A phenylalanine set in a helix, just ahead of a proline, is the landmark of this site on a putative response regulator receiver domain protein from Actinoplanes missouriensis.

The target sequence is: MLVVEDDVTMAETIRDGLALQCFTVDLRHDGAAGLSAASGDAYDVIVLDIMLPRIDGREVCRQLRERNVRTPILMLSATSPEDVTGDVLALGADDFLGKPFSFPVLVARLRALSQE

The starting minibinder is: SKSREELVDEIVKEVRKILKKFPESVVEKIIKELEVFVAILLGLESEEFSEENEKAIKKFQKENPEEALKILRLTFRKVKEFKNQ

A model of the two together, with the target as the first chain:
Amino acid sequence: MLVVEDDVTMAETIRDGLALQCFTVDLRHDGAAGLSAASGDAYDVIVLDIMLPRIDGREVCRQLRERNVRTPILMLSATSPEDVTGDVLALGADDFLGKPFSFPVLVARLRALSQE
Amino acid sequence: SKSREELVDEIVKEVRKILKKFPESVVEKIIKELEVFVAILLGLESEEFSEENEKAIKKFQKENPEEALKILRLTFRKVKEFKNQ
Repeated sequence: MLVVEDDVTMAETIRDGLALQCFTVDLRHDGAAGLSAASGDAYDVIVLDIMLPRIDGREVCRQLRERNVRTPILMLSATSPEDVTGDVLALGADDFLGKPFSFPVLVARLRALSQE
Repeated sequence: SKSREELVDEIVKEVRKILKKFPESVVEKIIKELEVFVAILLGLESEEFSEENEKAIKKFQKENPEEALKILRLTFRKVKEFKNQ
């Protein structure tokens, strides 16, 4: 899977936890790098933070779907889920999770998305 | 090789250092939740915190983000070492 998160410590923490749950994780730390990596269609699932510098996660999601990349996308948001749920799903995201989140919940969501 | 009880004891010891300035009642709550979390990470428990526990964890993370991240990183590192023994 691909994790796109600009906070390097958070990204590495997420990767380390997911590796314990038998995921193989690549990291990218900005929207442009995330978009480039995800456009190769090499991943089973993408974890994509909304708050990314320059190209935010919503724009990354929009461009991936415009390019017909169908990889499942879980959006991470610091904003209340009620405030962004419709917007990110309309852009073609498959699920979202609010920060702060429970790590077991993240794993459960990713397993559901990656097994489809 | 290390037992699961020894793993938990090591994590708790380090968590108490991170939470040294916190009231003992708070520290004891976090340690209780952490024991459940370690069991979940090892695949020994079915798999979700109770709704009450999840609310408490999220509250702590929101109020104490730096400490929460340190505890999470420490826990993942110790569990990784345990699995690799």

Every structure and outcome here reflects a computer prediction of the interface, with nothing measured in a laboratory. Each variant is compared with the reference, the best design so far. Residues named from 36 to 83, including all swaps, are the binder's; those from 9 to 21 and from 100 to 111, such as the landmark Phe103, are the target's.

What is the predicted binding outcome of F37M+E47Y+K80V?

Result: Impaired binding is predicted. Met37 keeps Pro104 but loses Phe103, the loop residue Tyr47 gains Pro104 and Val105, and Val80 stays against Leu20. Leu41 loses a backbone hydrogen bond to Gln21. These mixed changes single out no cause.

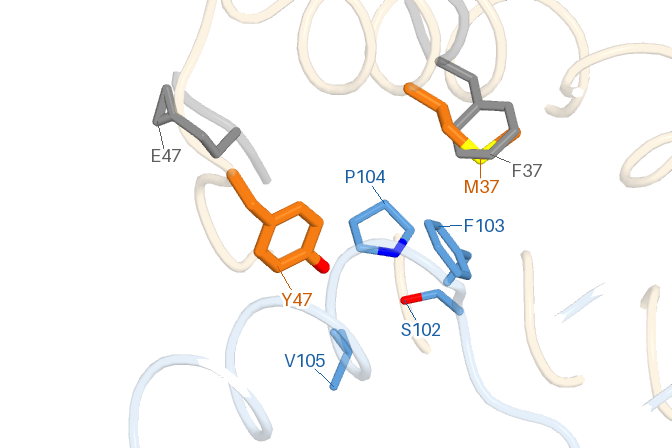
F37M+E47Y beside target Phe103, Pro104 and Val105, with old side chains gray, new ones orange and target residues blue. Each close-up shows one of several predicted models, with close polar atoms joined by dashes; the text goes by what most predictions agree on, which may be fewer bonds.

After F37H+L41M+L72F+F76Y, how well is this binder expected to bind?

Result: Probably far less well, and no reliable complex emerges. In the reference, Phe76 on helix 4 lies across Thr13, Asp16, Gly17, Leu20 and Phe103. Glycine leaves room for a ring, but tyrosine's hydroxyl may fit poorly there. The other swaps could also contribute.

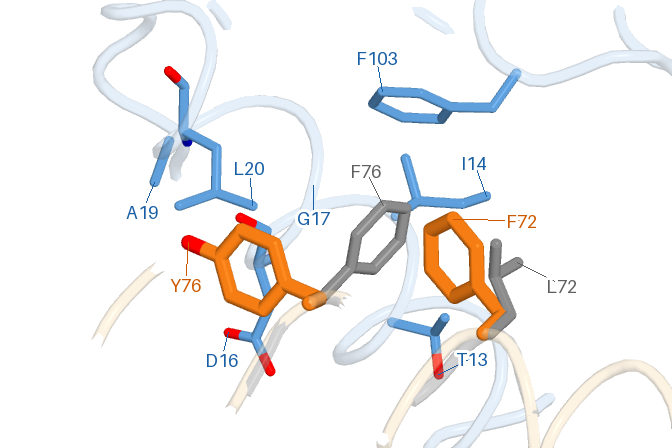
F76Y+L72F overlaid on the reference pose, near target Thr13, Gly17, Leu20 and Phe103.

Would K62L+R73S+F76Y be expected to bind less well than the reference?

Result: Yes, much weaker binding is predicted, with the binder's placement uncertain. Besides altering Phe76, this replaces Lys62, which meets Pro100, and Arg73, which lies along Thr9 and Thr13. Serine probably lacks arginine's reach.

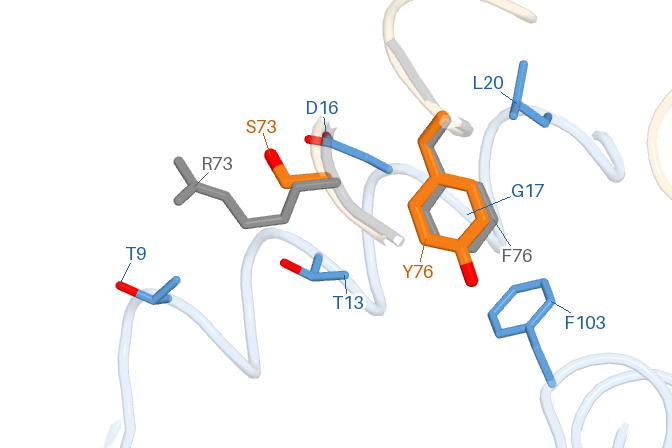
F76Y+R73S near target Thr9, Thr13, Gly17 and Phe103.

Is the modelled effect of F37I+Q61N+R73K+K83L on affinity enhancing, neutral or detrimental?

Result: Detrimental. Ile37 retains Phe103 and Pro104, but Lys73 gives up Thr9. Asn61 and Leu83 lose hydrogen bonds to the backbones of Phe101 and Leu20, respectively. Which loss matters, if any, is unresolved.

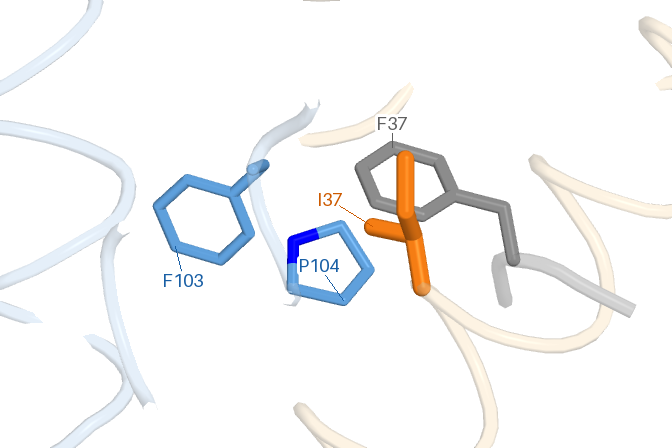
F37I beside target Phe103 and Pro104.

Is predicted binding enhanced by E47K+L72V+F76L?

Result: No, it is greatly diminished. Leu76 still meets Asp16, Gly17 and Leu20 but no longer reaches Thr13 or Phe103. Val72 picks up Phe103, while Lys47 finds no lasting partner. Leucine seems unable to cover the surface that a flat ring spans.

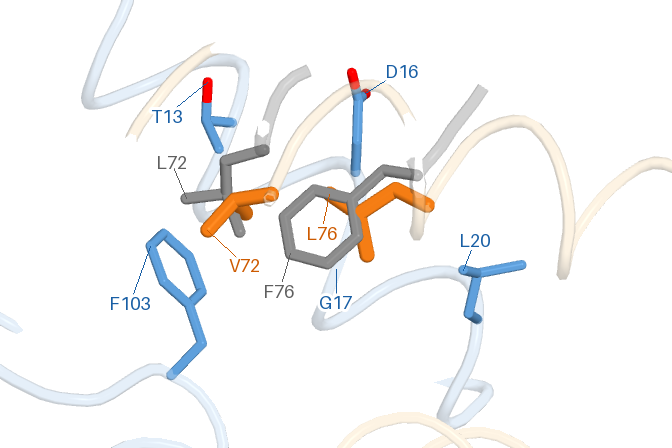
F76L+L72V near target Thr13, Gly17, Leu20 and Phe103.

True or false: L41A+E47W+V79A is predicted to favor binding?

Result: False; it is predicted to disfavor binding strongly. Leu41 on helix 2 rests against Phe103, and Val79 on helix 4 against Leu20, whereas the alanines only graze the target. Trp47 makes no consistent contact. Lost nonpolar packing is a plausible cause.

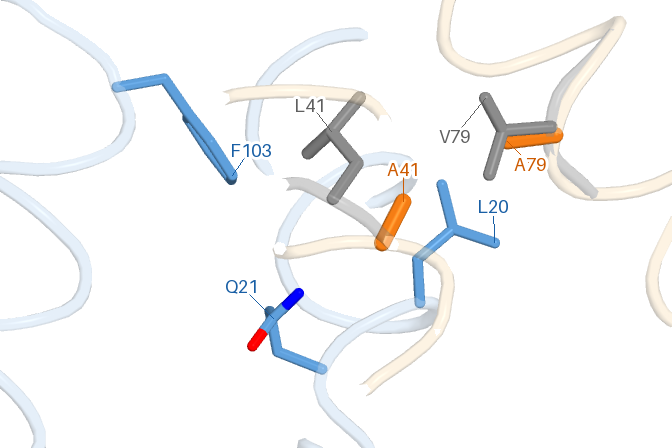
L41A+V79A near target Leu20, Gln21 and Phe103.

How would one characterise the computed outcome of K58F+Q61R+F76L?

Result: Severely impaired binding is predicted, without a dependable arrangement. Bulkier residues enter helix 3 beside the target's Pro100 loop, while position 76 loses its ring. Either crowding or reduced coverage could be responsible.

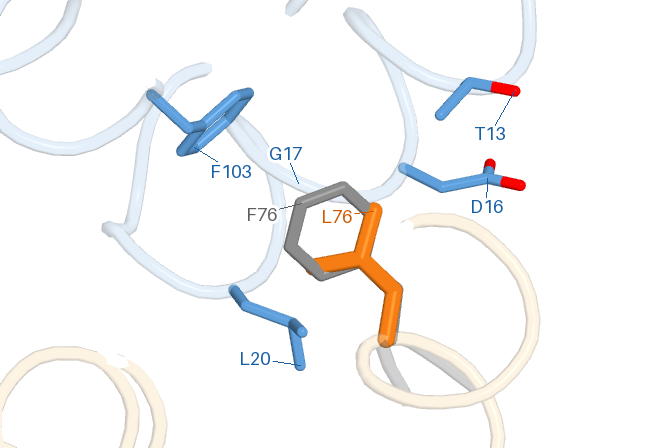
F76L near target Thr13, Gly17, Leu20 and Phe103.

After I40E+L41Y+K58L+L69I, how well is the binder predicted to bind?

Result: Probably less well than before. Tyr41 gains a hydrogen bond to the Gly17 backbone, and Leu58 settles against Phe101. However, Glu40 scarcely reaches Pro104, and Ile69 loses Thr9. A charge beside proline's nonpolar ring may help offset the gains.

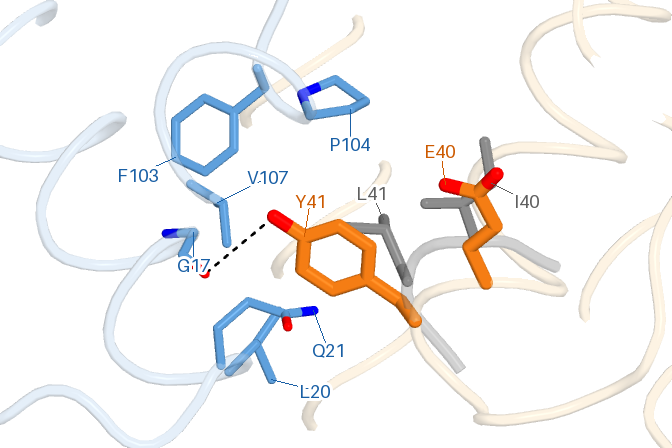
L41Y+I40E near target Gly17, Leu20, Phe103 and Pro104.

Would K58M+F60L+Q61L be expected to bind less well than the reference?

Result: No; better binding is predicted. Lys58 only brushes Pro100, Phe101 and Ser102, whereas Met58 nestles against them. Leu61 keeps Pro100 without glutamine's hydrogen bond, and Leu60 has no stable target contact. Nonpolar side chains may suit this target loop, although no swap is isolated. All three carry forward into the new reference.

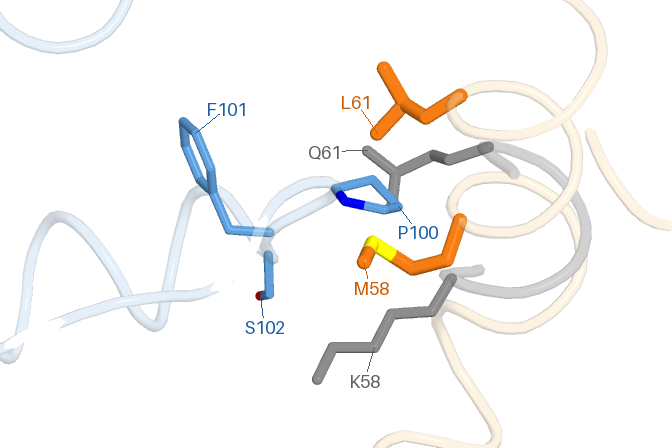
K58M+Q61L beside target Pro100, Phe101 and Ser102.

How should the predicted effect of M58F+F76L+K80T+K83I on affinity be classified?

Result: Strongly detrimental, leaving the binder's position unresolved. In the reference, Phe76 and Lys80 both touch Leu20, and Lys83 hydrogen-bonds to its backbone. Replacing them together may loosen helix 4, while the part played by Phe58 is unknown.

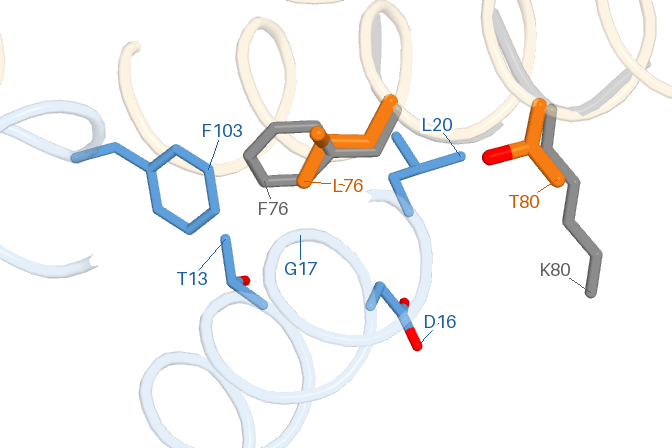
F76L+K80T overlaid on the reference pose, near target Gly17, Leu20 and Phe103.

Does F37L+L69M+R73E+F76L enhance modelled binding?

Result: No, it sharply diminishes it, and the new contacts cannot be trusted. In the current reference, Arg73 forms a salt bridge with Glu12. Glutamate would put like charges together, possibly compounding the loss of the Phe76 ring.

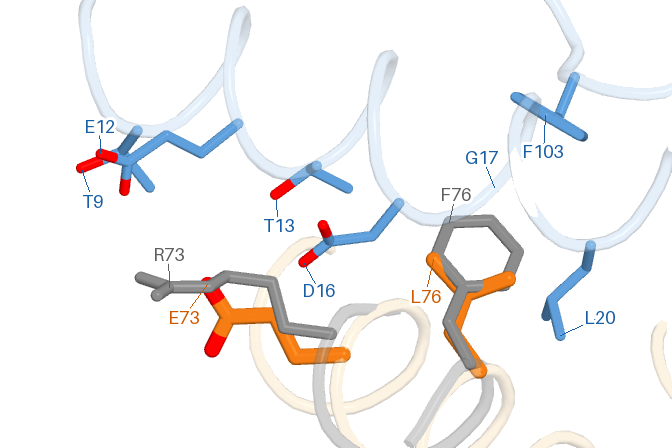
F76L+R73E near target Glu12, Thr13, Gly17 and Phe103.

True or false: L41T+K62F+R73Y would be expected to favor binding?

Result: False; much weaker binding is expected, with no clear docking geometry. Tyrosine cannot reproduce Arg73's salt bridge, and threonine offers Phe103 less nonpolar surface than Leu41 does. Either could matter, and keeping Phe76 is evidently not enough.

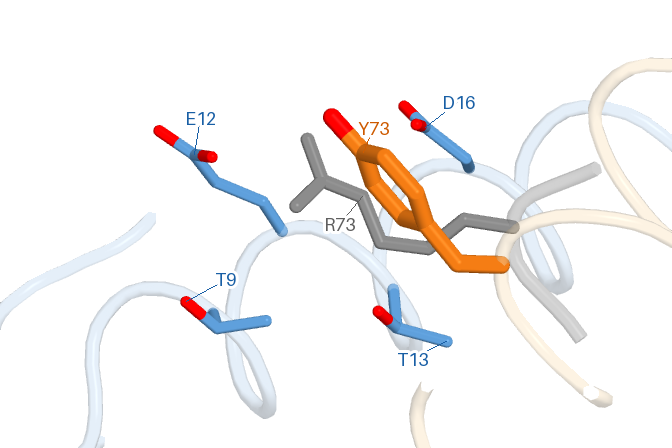
R73Y near target Thr9, Glu12, Thr13 and Asp16.

What binding outcome is predicted for F49S+K62I+F76Y+K80M?

Result: Greatly impaired binding is predicted, and the complex is uncertain. The reference's loop residue Phe49 covers Pro104 and Val105, which small, polar serine is unlikely to do. The hydroxyl at position 76 is again a suspect.

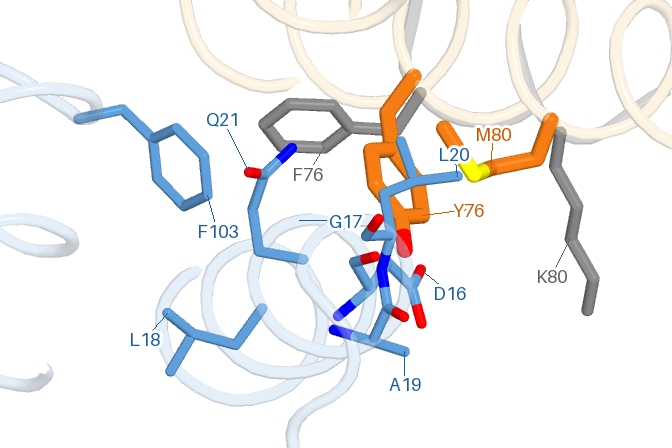
F76Y+K80M overlaid on the reference pose, near target Asp16, Gly17, Leu20 and Phe103.

After F49D+K62S+L72I+F76M, how well is the binder expected to hold the target?

Result: Probably far less well, and it cannot be placed reliably. Aspartate brings charge to a nonpolar contact, and flexible methionine replaces the rigid Phe76 ring. Both are plausible liabilities.

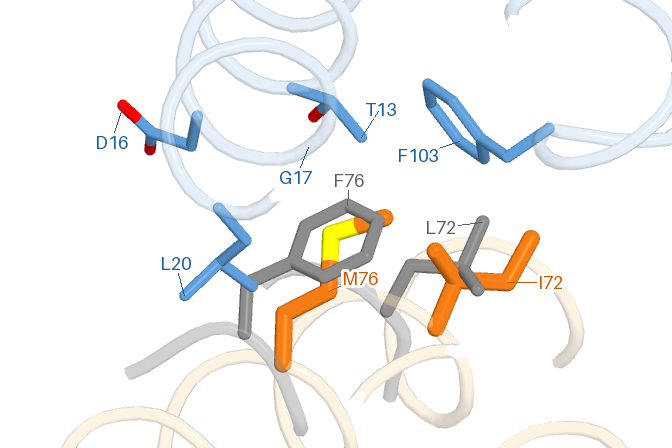
F76M+L72I near target Thr13, Gly17, Leu20 and Phe103.

Would L41A+L69M+R73I+F76L be expected to bind less well than the reference?

Result: Yes, far weaker binding is predicted, with no settled orientation. Leu41 and Phe76, which both meet Phe103, shrink together, and isoleucine cannot pair with Glu12. Packing and charge attraction may therefore both suffer.

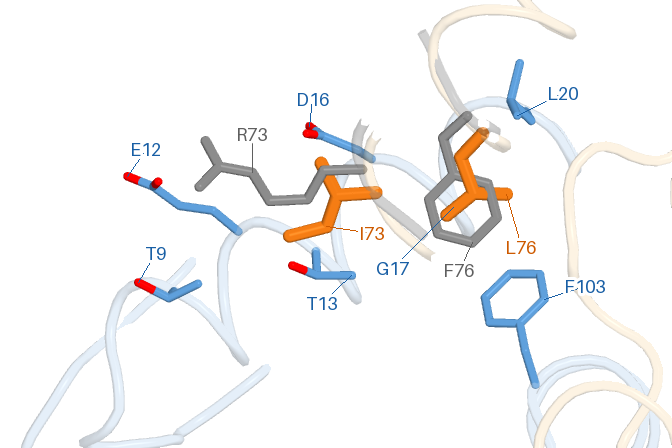
F76L+R73I overlaid on the reference pose, near target Glu12, Thr13, Gly17 and Phe103.

Is V36I+F37L+M58L+K80R enhancing, neutral or detrimental for computed affinity?

Result: Enhancing. Leu37 keeps Pro104 but loses Phe103, and Leu58 keeps Pro100 and Phe101 but loses Ser102. Arg80 stays on Leu20, while Ile36 has no persistent target contact. Elsewhere, Glu54 fits more closely against Ser102 and Lys62 against Pro100, while Phe49 leaves Val105. These contacts do not clearly explain the gain. All four swaps join the reference.

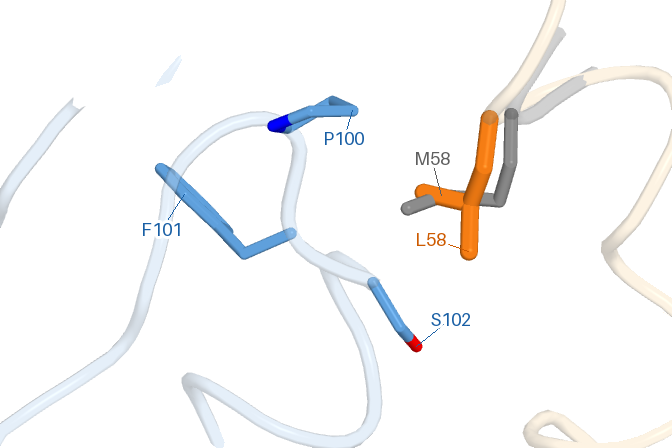
M58L beside target Pro100, Phe101 and Ser102.

Is binding predicted to be enhanced by E47D+S50K+F76R?

Result: No, greatly diminished, and the modelled complex is unreliable. In this reference, Glu47 touches Pro104 and Val107 and forms a salt bridge with Arg111, while Ser50 meets Pro104. Aspartate may fall short, and Arg76 would put charge where a nonpolar ring sits.

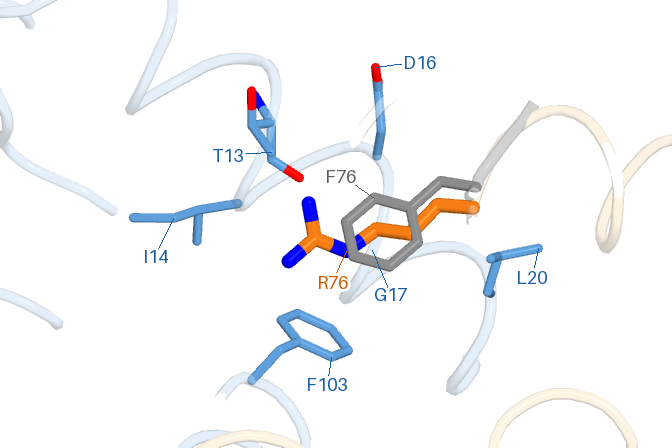
F76R overlaid on the reference pose, near target Thr13, Asp16, Gly17 and Phe103.

True or false: I40M+K62T+L69P+R73S favors binding in the prediction?

Result: False; predicted binding falls steeply. Met40 adds Phe103, but Thr62 and Ser73 only skim the target, and the salt bridges to Glu12 and Arg111 disappear. Leu69 spans Thr9, Met10 and Thr13, whereas Pro69 hardly reaches Thr9 and may also distort helix 4.

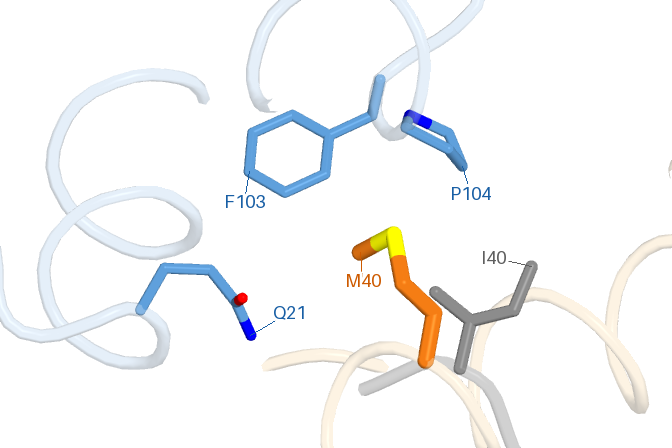
I40M near target Gln21, Phe103 and Pro104.

What is the expected binding outcome of E47L+E51Y+E54Y+F76I?

Result: Severely impaired binding is expected, with no trustworthy placement. The swaps remove the carboxylates that pair with Arg111 and hydrogen-bond to Ser102. Branched isoleucine is also probably a poor substitute for the flat face of Phe76.

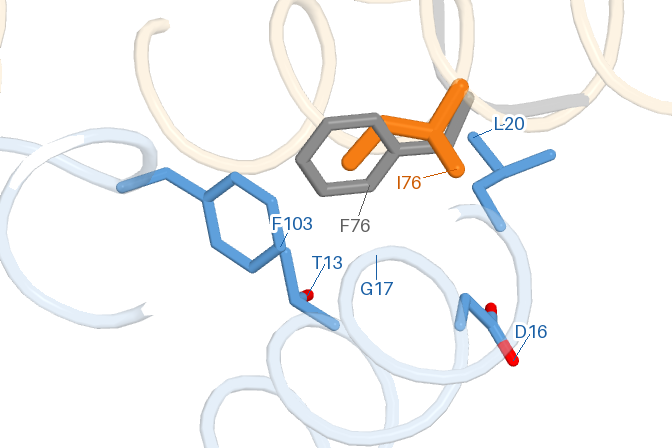
F76I overlaid on the reference pose, near target Thr13, Gly17, Leu20 and Phe103.

The best design overall carries V36I+F37L+K58L+F60L+Q61L+K80R and is predicted to bind better than the start, through a confidently modelled interface.

Its sequence is: SKSREELVDEIVKEVRKILKKFPESVVEKIIKELEILVAILLGLESEEFSEENEKAILKLLKENPEEALKILRLTFRKVREFKNQ

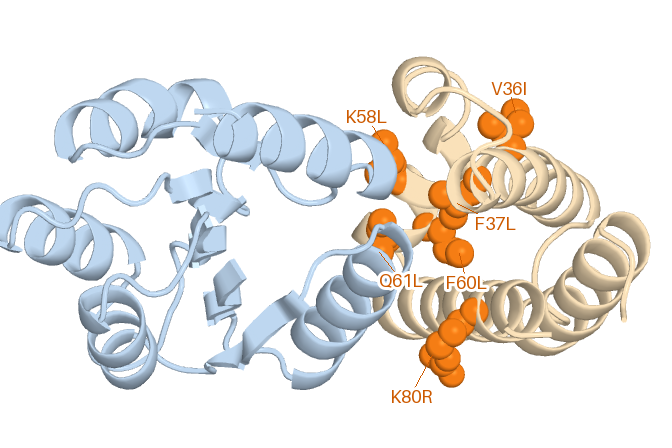
The final complex, with the target pale blue, the binder pale orange and side chains that differ from the start as orange spheres.

The predictions favor a binder that lays phenylalanine at position 76 over target Gly17, reaching from Thr13 to Leu20 and Phe103. Every variant replacing it fares far worse, though always alongside other swaps. Along the same helix, they favor leucine at 69 against Thr9, Met10 and Thr13, arginine at 73 opposite Glu12, and valine at 79 with long basic residues at 80 and 83 around Leu20.

Elsewhere, they favor nonpolar side chains at 37, 40 and 41 around Phe103 and Pro104, and aliphatic ones at 58 and 61 against the Pro100 loop. Glutamates at 47 and 54 supply partners for Arg111 and Ser102. Judging from combined swaps, the changes to avoid are replacing Phe76 even with tyrosine, shrinking Leu41 or Val79, giving up Arg73, putting acidic residues at 40 or 49, and introducing proline at 69.